User: The target is a lysozyme inhibitor LprI family protein from Plasticicumulans sp.

Target sequence: MQPIPGCLLDFELAPHRSIVDTDHFDCLPWPLPDCIGLRARPPCIRSCVDMLPYWIALVLTLTAAAASAADPCRDPQTQAEMTRCAGEDYARADRELNAIYAQVRTALPEAERERLKLAQRAWIASRDADCELEPYGARGGSMEPMLMAACKADRTTQRTKWLKSLVEEGAR

Starting nanobody, numbered sequentially along the chain: EVQLVESGGGLVQAGESLRLSCAASGSISSINEMGWYRQPPGKQREGVAAIKSNGRKFYAESVKGRFAISKANAKNTVYLQMNSLRPEDTAVYYCKVRTDDGIYWGQGTQVTVSS

The predicted pose of the binder on its target:
């Protein structure tokens, strides 16, 4: 998403051409007066992308449908996709852990916040080491990286549950 | 105390199919992963396929497209459908189950694919 503008563009000049010339497309007439006319706000791009209200609507529907129907992580076909999808599971678990850690830190008495930080650092080191070891039966093979990422996702999800339990309502 | 029993191995000719099963019994806590590993003659054990509790499936490159892993949660059982078998698929196949309490392995079932 450049400026799509990018439109516009950036360095459209100074650098000198050496980088180049991607002077885009600011110029194509579009059906709608403003963009297409390239004046008012020529996105040309734009909004750019207008060509046609119908054309834009058609493109949006196609891309939305395609995006929703083409989840490559439902049935990944290559080793790289399987690994990336396991990495996305880990990234999601990591974001949830960080959000819960922040909530727990705020809910604990201030005197306990350093202990929480030390415990979390020790746990991170332990998770990473255990998940390096756990897939030893796949060491060197194509499944190793995806199993390592999946291990981290599982352990991170379990840690989040434990952190929640430190301050869960009902703990008297 | 979790026990794994594999079945379905045997001798087949290249191009044929086999289906392996592994049933987990005993005191089973939450299962996080079920999978299949194999040890070819004279080689180290290698991963074949795994299925995670969230349904994510993983396959080694050498079997993707030919093998399919699935599970029956109500029976704590994992399956490996092995199609288009090749002589290099000859190995002892082991079931692996990871639970909250630990990792468990089956005793292995022999698969032999003759050319």
């Amino acid at each position: 998403m450049q400026p799509i503008p990018g439109c516009l563009l950036d360095f459209e000049l100074a650098p000198h051409r050496s980088i180049v010339d991607t002077d885009h497309f600011d110029c194509l007439p579009w059906p709608l007066p403003d963009c297409i006319g390239l004046r008012a706000r020529p996105p040309c791009i734009r909004s750019c992308v207008d060509m046609l209200p119908y054309w834009i609507a058609l493109v949006l529907t196609l891309t939305a449908a395609a995006a929703s129907a083409a989840d490559p992580c439902r049935d990944p076909q290559t080793q790289a996709e399987m690994t990336r999808c396991a990495g996305e599971d880990y990234a999601r678990a990591d974001r949830e852990l960080n959000a819960i850690y922040a909530q727990v830190r705020t809910a604990l008495p201030e005197a306990e916040r350093e202990r929480l930080k030390l415990a979390q650092r020790a746990w991170i080191a332990s998770r990473d080491a255990d998940c390096e070891l756990e897939p030893y039966g796949a060491r060197g093979g194509s499944m190793e990286p995806m199993l390592m990422a999946a291990c981290k996702a599982d352990r991170t999800t379990q840690r989040t549950k434990w952190l929640k339990s430190l301050v869960e309502e009902g703990a008297r | 105390e979790v026990q794994l029993v594999e079945s379905g191995g045997g001798l087949v000719q290249a191009g044929e199919s086999l289906r392996l099963s592994c049933a987990a019994s005993g005191s089973i806590s939450s299962i996080n992963e079920m999978g299949w590993y194999r040890q070819p003659p004279g080689k180290q054990r290698e991963g074949v396929a795994a299925i995670k509790s969230n349904g994510r499936k993983f396959y080694a490159e050498s079997v993707k497209g030919r093998f399919a892993i699935s599970k029956a949660n109500a029976k704590n059982t994992v399956y490996l459908q092995m199609n288009s078998l090749r002589p290099e698929d000859t190995a002892v196949y082991y079931c692996k189950v990871r639970t909250d309490d630990g990792i468990y392995w089956g005793q292995g079932t022999q698969v032999t694919v003759s050319s």

All structures and binding outcomes here are computed, not measured.

The first candidate is F58V/I103L. In the binder, F58 of CDR2 rests against the target's A86, M146 and A150, and I103 of CDR3 touches its E134. How does it fare?

Advisor: It ranks far worse than the start, with no reliable placement on the target. Valine may be too short to cover that nonpolar patch, but the swaps come together, so neither can be blamed alone.

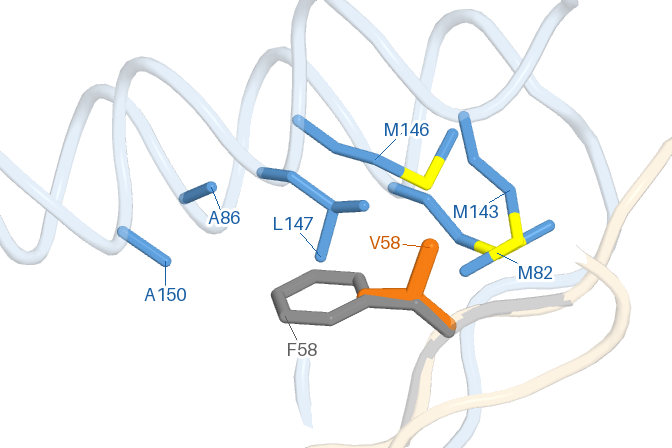
F58V is overlaid on the earlier pose near M82, A86, M143, M146, L147 and A150, with the old side chain gray, the new one orange and target residues blue. These views use one predicted model apiece and draw its polar contacts as dashes; the description keeps to bonds found in a majority of the models.

User: What about Y59N in CDR2? The backbone of Y59 hydrogen-bonds to the target's Q79.

Advisor: The calculation disfavors it. N59 keeps that bond and touches the target's M82, while the binder's K64 gains a hydrogen bond to the backbone of Q77. These contacts don't explain the decline.

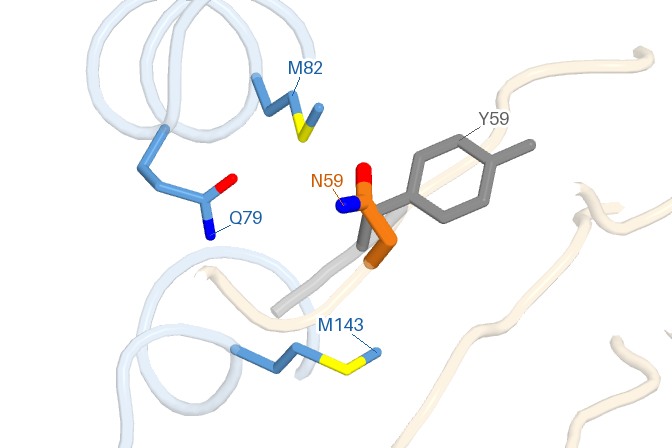
Y59N is shown with the target's Q79, M82 and M143.

User: And Y59F, at that same residue with its backbone bond to Q79?

Advisor: This one ranks better and becomes the incumbent. The Q79 bond persists, and in CDR3 the backbone of D100 gains a hydrogen bond to the target's Q158. The swap removes only a hydroxyl, and the local contacts offer no clear reason for the gain.

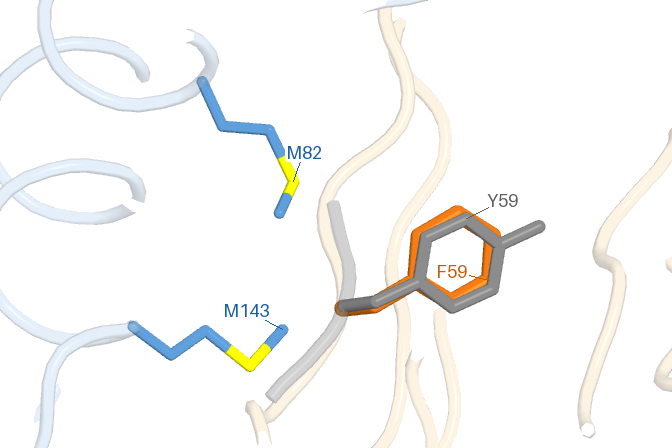
Y59F appears beside the target's M82 and M143.

User: Next is R98D in CDR3. R98 forms salt bridges with the target's E134 and D154, touches C151 and lies near the like-charged R155.

Advisor: It is a far poorer predicted binder, and no dependable pose emerges. Aspartate would put a negative charge beside two acidic residues, probably turning attraction into repulsion.

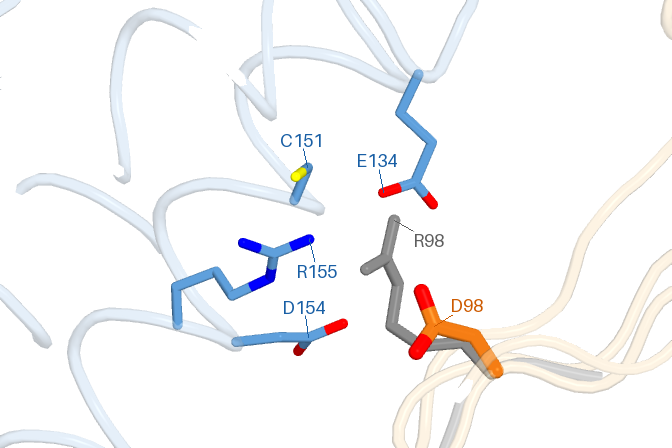
R98D is overlaid on the earlier pose among the target's E134, C151, D154 and R155.

User: How does F59L do? F59 holds the target's Q79 through its backbone.

Advisor: It ranks worse than the incumbent. The Q79 bond survives, and the binder's A60 and E61 pick up contacts with M143 and S142, but its D100 loses touch with Q158. That distant loss may matter, though how leucine would cause it is unclear.

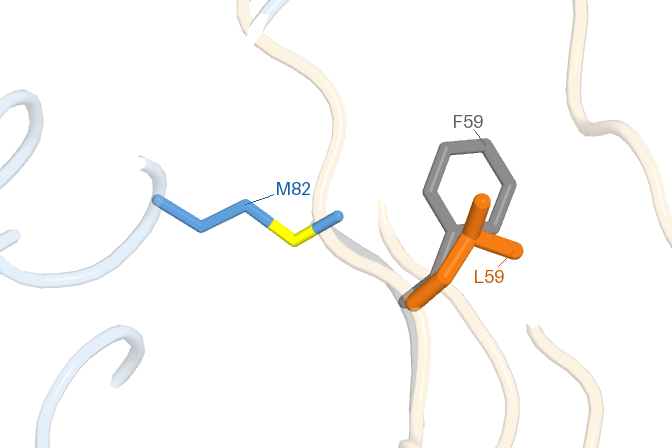
F59L is shown next to the target's M82.

User: What happens with N54R in CDR2, where N54 hydrogen-bonds to the target's D89?

Advisor: The ranking is about level, so the incumbent stays. R54 finds no lasting partner, and some contacts elsewhere lapse, including the salt bridge from the binder's K96 to E134. The bond from N54 to D89 seems dispensable.

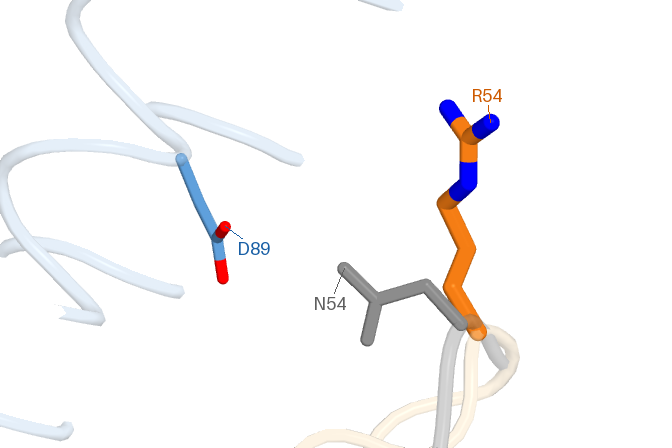
N54R is drawn with the target's D89.

User: Then R56Y, also in CDR2? R56 makes a salt bridge with the target's D89, hydrogen-bonds to the backbone of C73 and lies against C85, with the like-charged R92 nearby.

Advisor: The calculation strongly disfavors it and cannot place the nanobody with confidence. Tyrosine lacks the charge to pair with D89, and its rigid ring probably cannot reproduce arginine's reach to C73.

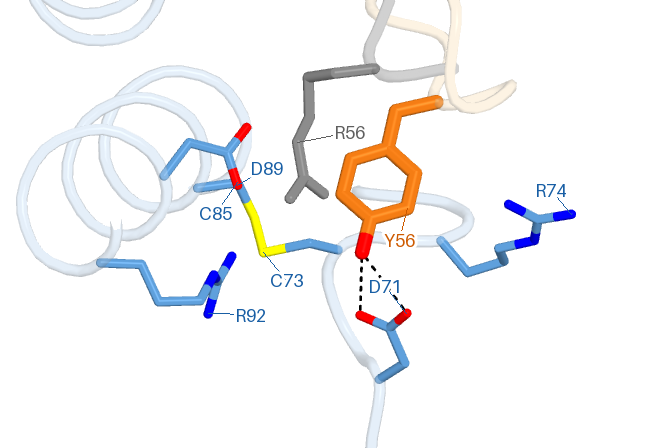
R56Y is shown amid the target's C73, C85, D89 and R92.

User: Consider R56D/K96H. R56 has those same contacts around D89, and K96 in CDR3 forms a salt bridge with the target's E134.

Advisor: This candidate ranks far worse, and its position on the target is unresolved. Aspartate could repel D89, while a mostly neutral histidine would weaken the pairing with E134. Their effects can't be separated, but the result fits a need for positive charge at 56.

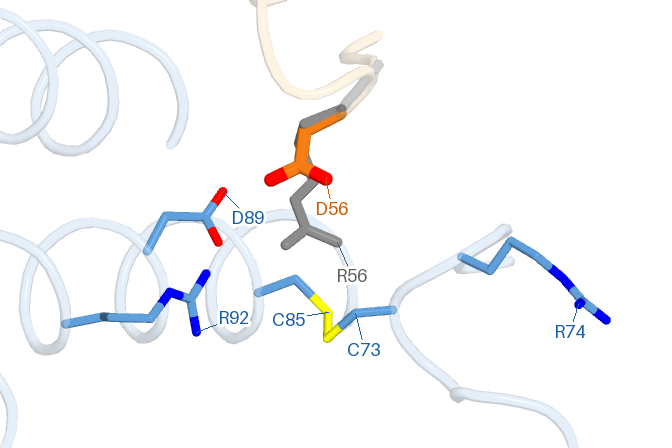
R56D is overlaid on the earlier pose near the target's C73, C85, D89 and R92.

User: What of K52R/F58M in CDR2? K52 has a salt bridge to the target's D154, touches A150 and hydrogen-bonds to its backbone. F58 covers A86, M146 and A150.

Advisor: The pair is favored by the calculation and joins Y59F in the new incumbent. R52 forms salt bridges with both D89 and D154 and still touches A150, while M58 stays against M146 and A150. The binder's framework E46 also gains a backbone hydrogen bond with G137. Arginine's broad charged tip may span the acids while flexible methionine fits the nonpolar patch, but neither swap earns the credit alone.

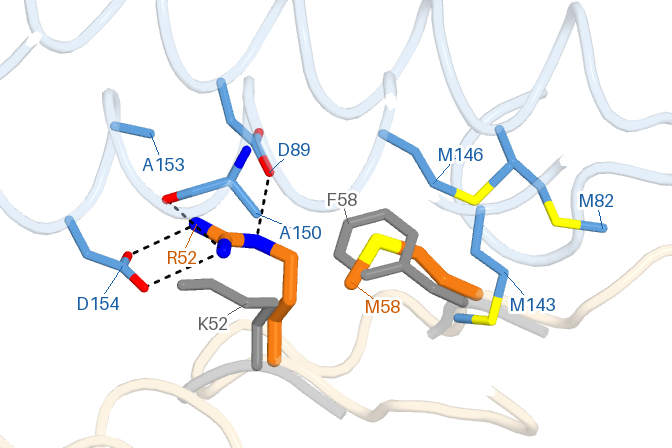
F58M and K52R are shown with the target's D89, M143, M146, A150 and D154.

User: Now M58Q, where M58 sits against the target's M146 and A150?

Advisor: Predicted binding is far poorer, with no trustworthy pose. Glutamine is close to methionine in size, so polarity is the likely problem: burying an amide against these side chains would cost it its hydrogen bonds to water.

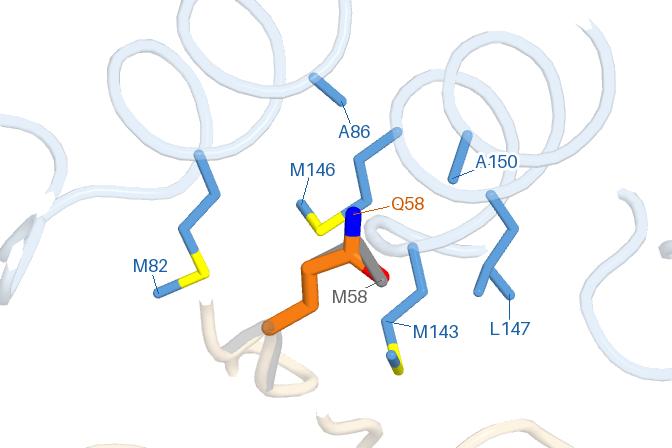
M58Q is overlaid on the earlier pose by the target's M82, A86, M143, M146, L147 and A150.

User: What does the reversal F59Y do? In the incumbent, F59 touches the target's M82 as well as making its backbone bond to Q79.

Advisor: The two rank about the same, and F59 stays. Tyrosine keeps both contacts. Phenylalanine's earlier advantage therefore seems to depend on the surrounding sequence.

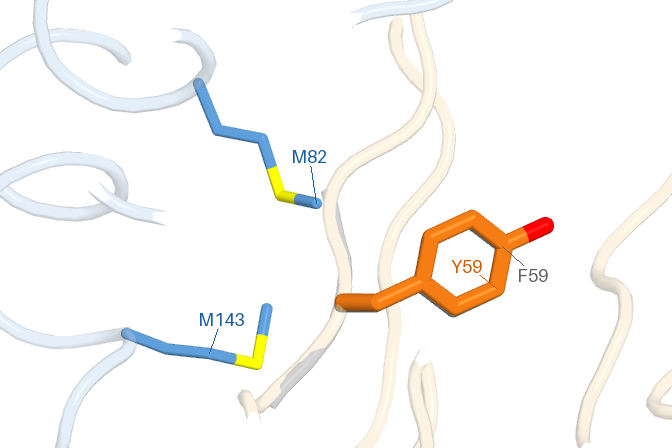
F59Y appears with the target's M82 and M143.

User: How about R98Y? R98 currently lies against the target's E134, C151 and D154, with salt bridges to both acids.

Advisor: It ranks far below the incumbent. Y98 touches E134 and hydrogen-bonds to R155, but the salt bridges vanish, as do the backbone bonds from the binder's E46 and G47 to G137. A neutral ring apparently cannot substitute for positive charge here.

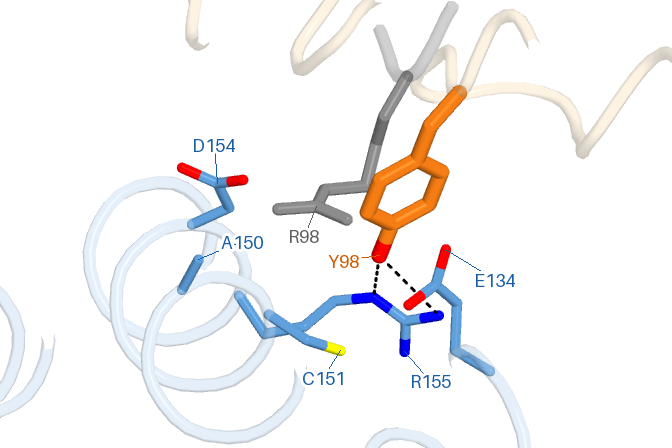
R98Y is shown among the target's E134, C151, D154 and R155.

User: Take N54Y/F59R. N54 hydrogen-bonds to the target's D89, and F59 contacts Q79 and M82.

Advisor: The calculation has no clear preference, leaving the incumbent in place. Y54 bonds to D89, and R59 keeps the Q79 and M82 contacts while adding a salt bridge to D75. Meanwhile the binder's R52 loses its bridge to D89. Gains and losses may cancel, but a ring at 59 is evidently not essential in this combination.

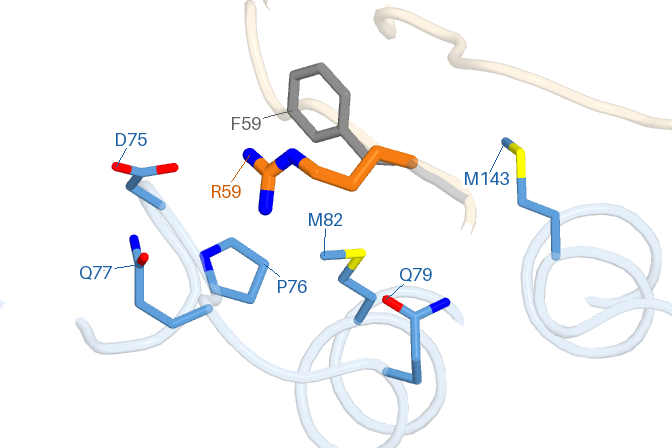
F59R is drawn with the target's D75, Q79, M82 and M143.

User: And E33V in CDR1? E33 sits close to the target's D154, another negative charge.

Advisor: Predicted binding is essentially unchanged, so E33 is kept. V33 only grazes D154, and the binder's D100 gains a hydrogen bond to Q158. The nearby like charges were probably not costing much.

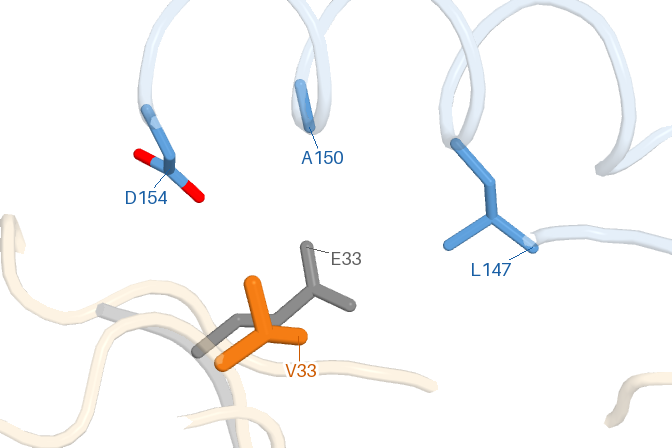
E33V is shown near the target's L147, A150 and D154.

User: What about R98K? R98 pairs with the target's E134 and D154 and also touches C151.

Advisor: It is a better predicted binder and takes over as the incumbent. K98 keeps the salt bridges to both acids and rests against D154. The binder's R56 regains its hydrogen bond to the backbone of C73, though the bonds from E46 and G47 to G137 go. Lysine preserves the charge that aspartate and tyrosine lack, and its smaller tip may fit more comfortably than arginine's.

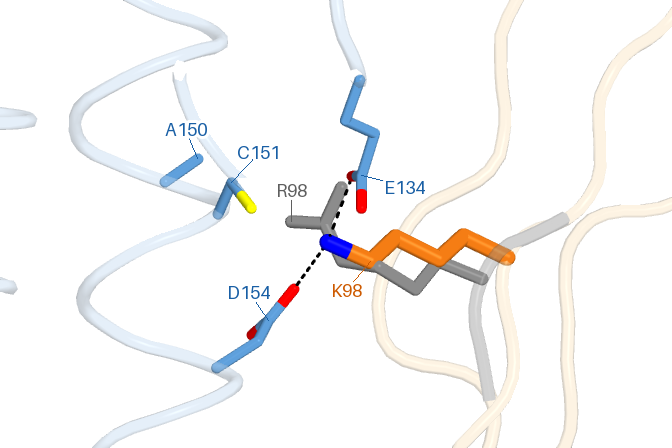
R98K appears among the target's E134, A150, C151 and D154.

User: How does N32T fare in CDR1, where N32 leans against the target's D154?

Advisor: It ranks about even and is not carried forward. T32 keeps the contact and adds a hydrogen bond to D154, which may do little more than replace a bond to water.

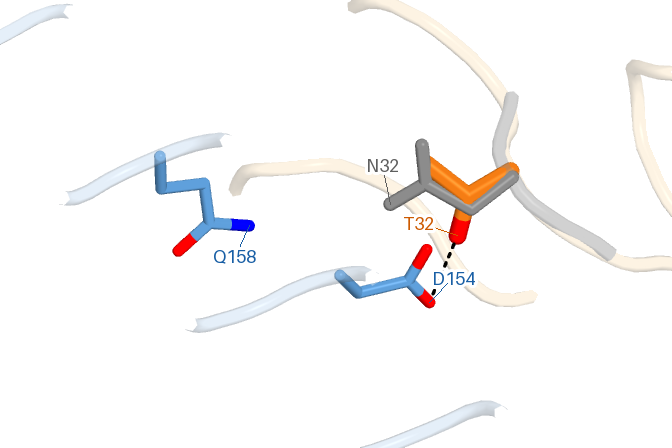
N32T is shown beside the target's D154 and Q158.

User: Which design is best overall, and what does this target want from a binder?

Advisor: The best carries K52R/F58M/Y59F/R98K and ranks far better than the start, with a confidently predicted interface.

Its sequence is: EVQLVESGGGLVQAGESLRLSCAASGSISSINEMGWYRQPPGKQREGVAAIRSNGRKMFAESVKGRFAISKANAKNTVYLQMNSLRPEDTAVYYCKVKTDDGIYWGQGTQVTVSS

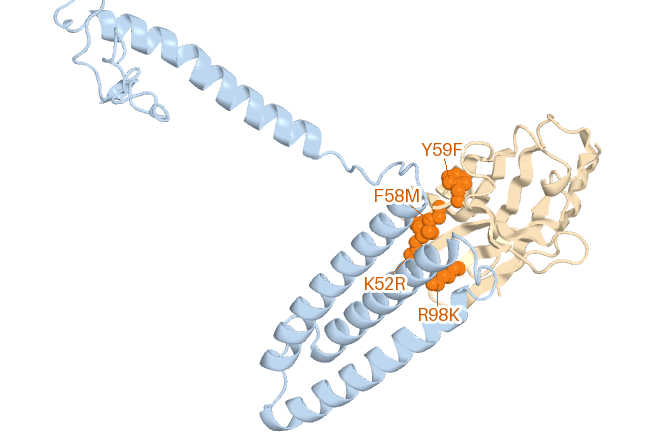
The whole final complex is shown with the target pale blue, the binder pale orange and the side chains that differ from the start as orange spheres.

The predictions favor positive charges facing the target's acidic residues, together with a nonpolar contact at its M146. Binder position 98 needs a cation for E134 and D154, with lysine preferred to arginine. Position 56 favors arginine, which pairs with D89 and reaches the backbone of C73. R52 also pairs with D154, although its benefit is seen only alongside M58. Position 58 suits a sizeable hydrophobic side chain such as methionine or phenylalanine.

Position 59 bonds to Q79 through its backbone in every variant tried there. Phenylalanine and, in the later background, tyrosine both serve, and arginine is tolerated alongside Y54, while asparagine and leucine are disfavored. Positions 32, 33 and 54 accept the swaps tried without clear gain.

The predictions argue most strongly against removing or reversing the positive charge at 56 or 98, and against a polar side chain at 58.